# A helical minibinder against a Dyadobacter sorting domain protein

## The starting interface

The starting design was a 68-residue minibinder: DRYDPAVERLKRRFRRELRGQSRQDIAEVDFALEMFGKRLAEHSDLSEEEAEREIERRIRDQYAELFQ

Its target was a Por secretion system C-terminal sorting domain-containing protein from Dyadobacter: MKYLYALLFTALFWSCNNPPEIEAEPVLTLVTYPNPSRELIRIYVKNDIQAQFTLQIFDPEGEVVYEGSVPEGDPTNDFVISVTDFGTGAFHAVLRMNGSVYTKKFMVL

Structure prediction before any mutation:
Amino acid sequence: MKYLYALLFTALFWSCNNPPEIEAEPVLTLVTYPNPSRELIRIYVKNDIQAQFTLQIFDPEGEVVYEGSVPEGDPTNDFVISVTDFGTGAFHAVLRMNGSVYTKKFMVL
Amino acid sequence: DRYDPAVERLKRRFRRELRGQSRQDIAEVDFALEMFGKRLAEHSDLSEEEAEREIERRIRDQYAELFQ
């Protein structure tokens, strides 16, 4: 019973020693370029399986300033979006695919 | 694409340089290399050697935090 105190404080919660190697899965990612941007942002979406996805851009106040979706089987993965009317500051591109979410911050000057 | 050999050389080099970074970050750099190479091939007449240097410059600028 005296081992219960030692286990509770150190070993069990933060003892992620060597997690099992996870099987290779498609990596959800997107690339924004350029960062910072002035006139346009280009967004590439890695979508080798051509899954359905949505792409949103949020402004610094959290308002959606761009929204698009691509149906399953569509190869579209390259988005050129004018930022001249978005205002300046920190923006977030948010990709939703197969129930997963990936976010990328970029700056507009 | 005509810059694919340059992109593949950069992928091998950056995988070595980025050991210890997350799989997510390494995969993103690989994807960025592919996309920057494709875009450059569509919009420039650089030699393959010049394109390799330009793609590397863009990656190191955009992902500077990973190369420290």

Every structure and binding effect described here was computed, not measured.

The binder laid helix 2 across the target's strands and adjoining loops. At the centre, binder Phe31 nestled among target Thr29, Val31, Tyr44, Val45 and Lys46. Binder Ala32, Met35 and Phe36 extended this nonpolar patch over target Val31, Tyr33 and Tyr44.

On one side, binder Gln24 hydrogen-bonded to the backbone of target Leu28, while binder Glu28 made a hydrogen bond to target Tyr102 and a salt bridge to target Lys104. On the other, binder Arg39 lay against target Arg42, and Arg58 and Gln62 of binder helix 3 met target Tyr33.

## Helix 3 and the patch around target Tyr33

The predicted binding verdict on p.Gln62Leu was much worse than on the starting design, the first running best. Binder Gln62 had hydrogen-bonded to the backbone of target Thr32, and with leucine the binder could not be placed reliably. Leucine's side chain cannot form that bond, which suggested a need for a polar group here.

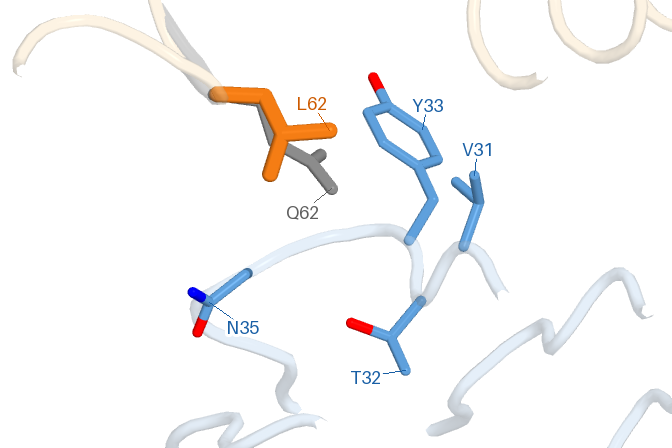
Binder p.Gln62Leu overlaid on the earlier pose, with the old side chain gray, the new one orange, and target Val31, Thr32, Tyr33 and Asn35 blue. Throughout, dashed lines are the polar contacts of just the one model drawn; only those that persist from model to model count as bonds in the text.

The edit p.Phe36Val counted as a heavy loser for predicted binding. Binder Phe36 had spanned target Val31 and Tyr33 from helix 2, and this candidate had no dependable bound arrangement. Valine, although hydrophobic, was probably too short to replace the ring.

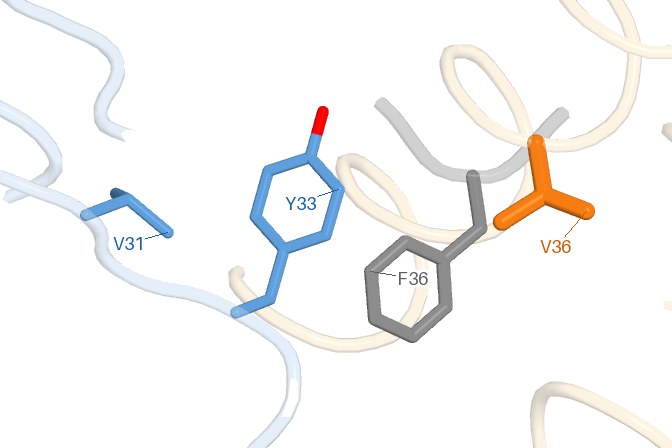
Binder p.Phe36Val beside target Val31 and Tyr33.

## The centre of helix 2

In the p.Phe31Tyr/p.Phe36Met candidate, modelled recognition of the target was far poorer than in the running best. Both binder rings had rested on target Val31. With one gaining a hydroxyl and the other replaced by a flexible chain, no convincing complex emerged. This candidate could not separate the two effects.

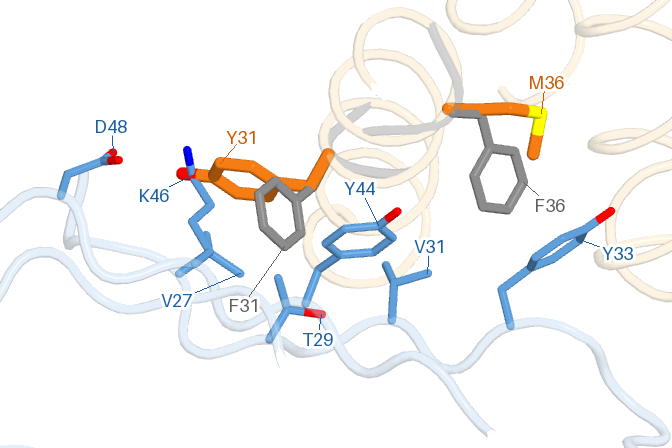
Binder p.Phe31Tyr/p.Phe36Met overlaid on the earlier pose, with target residues including Val31, Tyr33, Tyr44 and Lys46.

With p.Phe31Ile installed, the design was predicted to be a far inferior binder. The packing of binder Phe31 against target Val31, Tyr44 and their neighbours gave way to an uncertain placement. Isoleucine kept the hydrophobic character, so shape appeared to matter too.

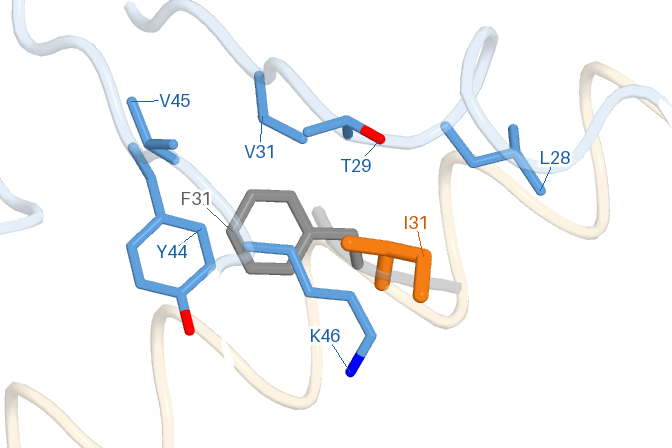
Binder p.Phe31Ile among target Leu28, Thr29, Val31, Tyr44, Val45 and Lys46.

The p.Phe31Val candidate lost a great deal of predicted affinity, and its position on the target was unresolved. Smaller still than isoleucine, valine presumably could not cover the surface between target Thr29 and Tyr44 as the ring had.

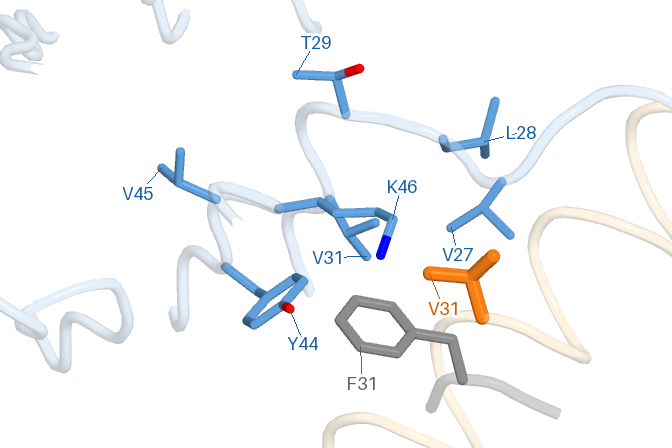
Binder p.Phe31Val with nearby target residues, including Thr29, Val31, Tyr44 and Lys46.

For p.Phe31Leu, computed binding was much lower, and no trustworthy contacts replaced those of the ring. Leucine suits a helix better than the beta-branched isoleucine and valine, so poor helix formation seemed unlikely to explain the whole series. Loss of the broad aromatic face was a more plausible common cause.

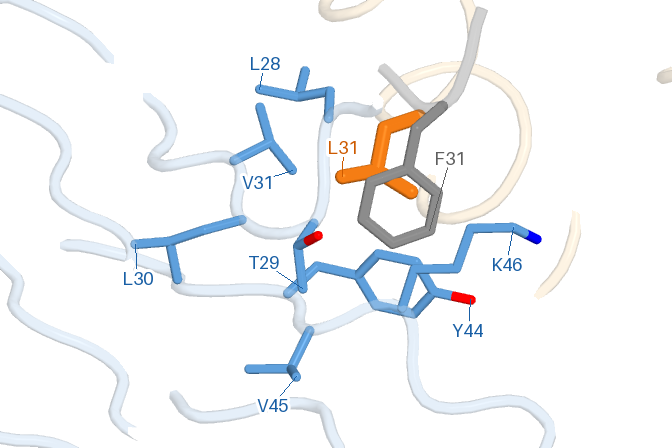
Binder p.Phe31Leu with target residues including Leu30, Val31, Tyr44 and Val45.

## Outside the contact surface

For p.Asp1Ser/p.Ile55Leu, the predicted binding verdict was an improvement, and both edits were carried forward. Neither binder position, one in the N-terminal loop and the other in helix 3, made lasting contact with the target before or after. Binder Phe36, however, gained contact with target Tyr44. A small adjustment of the helices was conceivable, but the contacts identified neither the cause nor the edit responsible.

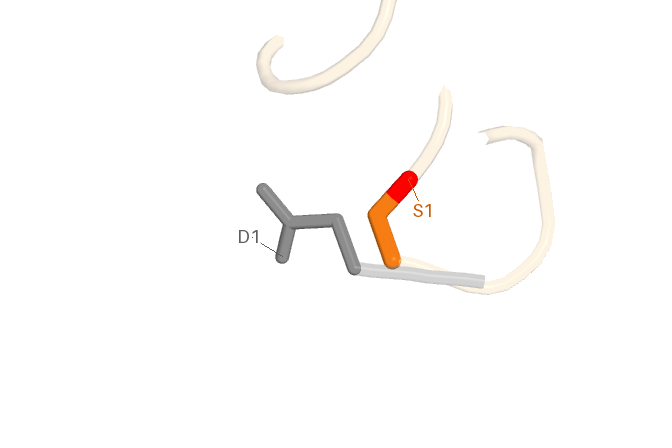
Binder p.Asp1Ser, with no target residue near enough to draw.

## The helix 2 face over target Val31 and Tyr44

The edit p.Phe31Glu was a loser for predicted binding by a wide margin against the new running best. The candidate had no well-defined binding mode. Glutamate put a charge where the ring had lain against target Val31 and Tyr44, and nearby target Lys46 apparently could not compensate for the lost packing.

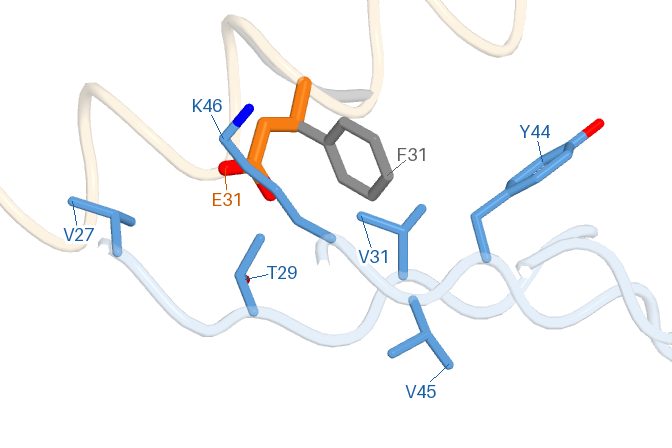
Binder p.Phe31Glu overlaid on the earlier pose, with target residues including Val31, Tyr44 and Lys46.

In the p.Phe31Tyr candidate, expected recognition of the target fell far below that of the running best. Although the ring remained, the binder no longer docked convincingly. The site beside target Tyr44, Val45 and Lys46 may have lacked room or a hydrogen-bond partner for the hydroxyl. This edit alone could therefore have accounted for the earlier p.Phe31Tyr/p.Phe36Met result.

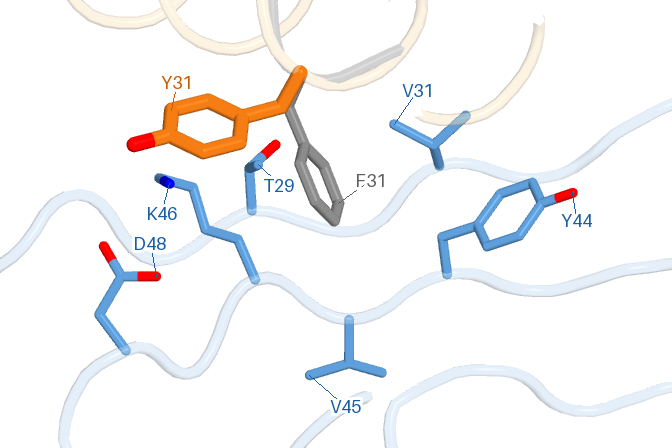
Binder p.Phe31Tyr overlaid on the earlier pose, near target Thr29, Val31, Tyr44, Val45, Lys46 and Asp48.

With p.Glu28Arg/p.Ala32Leu installed, the design was expected to bind far less well. Binder Glu28 had paired with target Lys104 and binder Ala32 had sat against target Val31, but the candidate yielded no reliable complex. Arginine could have repelled the lysine, and leucine could have crowded the valine. Neither edit was tried alone.

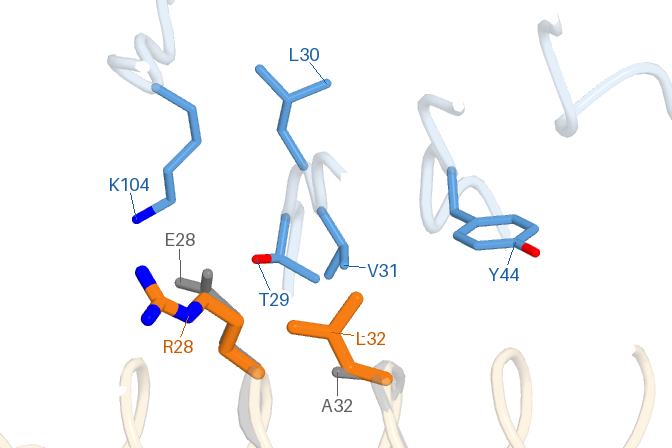
Binder p.Glu28Arg/p.Ala32Leu overlaid on the earlier pose, near target Thr29, Leu30, Val31, Tyr44 and Lys104.

The p.Met35Phe candidate suffered a large loss of modelled affinity. Binder Met35 had leaned on target Tyr44, and the new ring reached both that residue and target Arg42. Meanwhile, binder Phe36 lost its contact with target Tyr44, suggesting that the rigid ring fitted at its neighbour's expense.

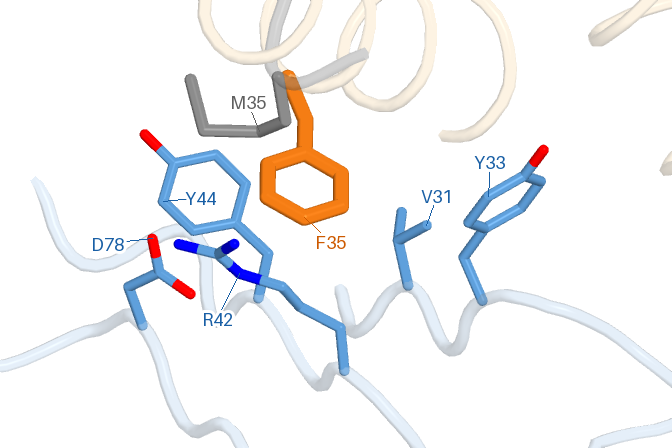
Binder p.Met35Phe among target Val31, Tyr33, Arg42, Tyr44 and Asp78.

## Helix 3 and the target backbone

For p.Gln62Asn, predicted binding was higher, and the edit joined the running best. Binder Gln62 had bonded to the backbone of target Thr32. Asparagine kept that hydrogen bond, added one to the backbone of target Asn35 and rested against target Tyr33. Elsewhere, binder Glu28 gained packing against target Lys104. Shortening the side chain by one methylene seemed to position the amide better, whereas leucine had removed it altogether.

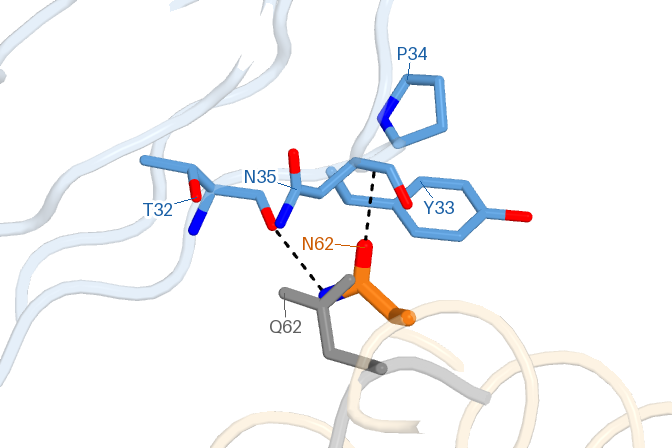
Binder p.Gln62Asn beside target Thr32, Tyr33, Pro34 and Asn35.

## Along helix 2, from rim to rim

On p.Arg23Trp, the computed verdict was that binding worsened sharply. Binder Arg23 had only grazed target Val27, yet with tryptophan the binder's placement became uncertain. A bulky aromatic group may have suited this rim less than a flexible, charged chain, but so faint a contact did not explain the loss.

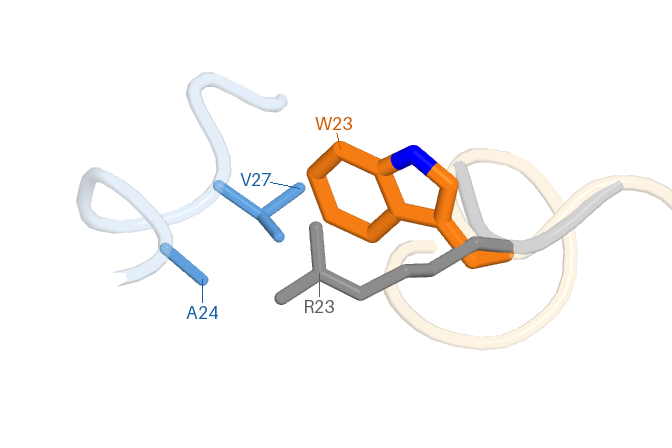
Binder p.Arg23Trp overlaid on the earlier pose, near target Ala24 and Val27.

The pair p.Phe31Leu/p.Arg39Glu rated as a loser for predicted binding. This time binder Leu31 occupied the ring's site, exchanging contact with target Val45 for target Leu30. Binder Glu28 also reached target Leu30, while binder Phe36 lost target Val31. Binder Arg39 had by now only brushed target Tyr44, and glutamate merely skimmed target Arg42 and Tyr44, without a salt bridge. The altered central packing was a plausible cause, though the edits were not separated in this background.

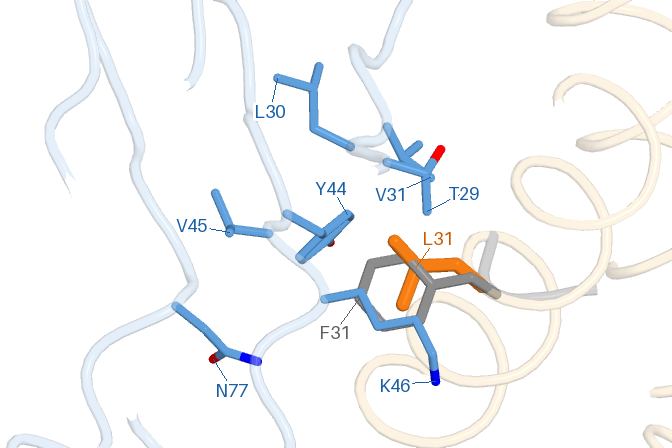
Binder p.Phe31Leu among target Thr29, Leu30, Val31, Tyr44, Val45, Lys46 and Asn77.

In the p.Arg39His candidate, predicted recognition of the target improved over the running best, and the edit was kept. Arginine had made glancing contact with target Tyr44, and histidine lay just as lightly against target Arg42 and Tyr44. Farther away, binder Arg23 gained contact with target Glu23, and binder Glu28 lost its hydrogen bond to target Tyr102. Mostly neutral histidine may have eased repulsion near target Arg42, although the contacts did not settle this.

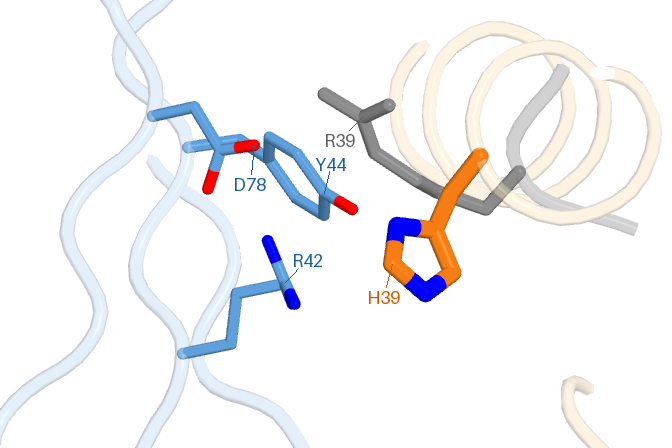
Binder p.Arg39His near target Arg42, Tyr44 and Asp78.

## Helix 3 near target Lys104

With p.Tyr63Leu installed, the design was modelled as a much inferior binder. Binder Tyr63 had been in marginal contact with target Val31 and Lys104, and leucine retained only the latter. Binder Arg23 also lost its packing against target Glu23. These changes were small for such a loss, so the tyrosine may have helped support the binder's own fold.

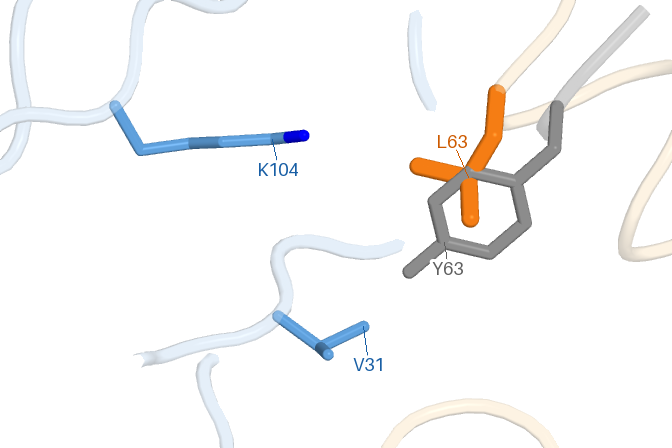
Binder p.Tyr63Leu near target Val31 and Lys104.

## The whole interface

The overall best design carried p.Asp1Ser/p.Arg39His/p.Ile55Leu/p.Gln62Asn. Its predicted binding was far better than that of the starting design, and its interface was modelled with confidence.

Final sequence: SRYDPAVERLKRRFRRELRGQSRQDIAEVDFALEMFGKHLAEHSDLSEEEAERELERRIRDNYAELFQ

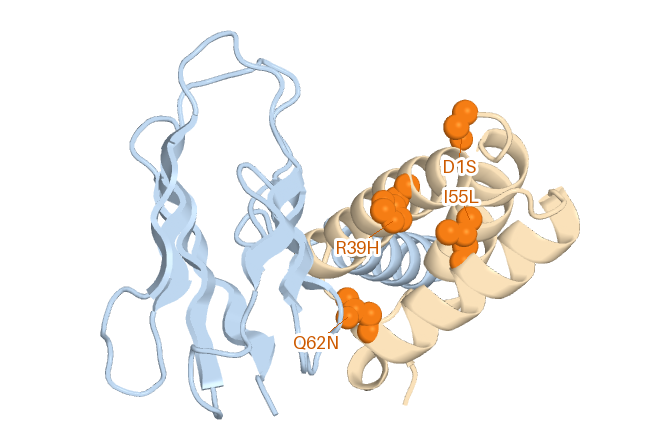
The final complex, with the target pale blue, the binder pale orange and the side chains that differ from the start as orange spheres.

The predictions favored a closely fitted nonpolar centre over target Val31, Tyr33 and Tyr44, supplied by binder Phe31, Ala32, Met35 and Phe36. Binder position 31 did best with phenylalanine, ahead of aliphatic, acidic and hydroxyl-bearing replacements. Position 36 preferred its ring to valine, while position 35 preferred flexible methionine to another ring.

Around that centre, the predictions favored a short amide at binder position 62 to bond with the target backbone, and histidine over arginine at position 39, near target Arg42. The best design also retained binder Glu28 opposite target Lys104, along with the untested binder Gln24 by target Leu28 and Tyr102 and binder Arg58 on target Tyr33.

The predictions argued against pairing a charge reversal at binder position 28 with extra bulk at 32. They also disfavored tryptophan for binder Arg23 and leucine for binder Tyr63, showing that light contact with the target did not make a position free to change.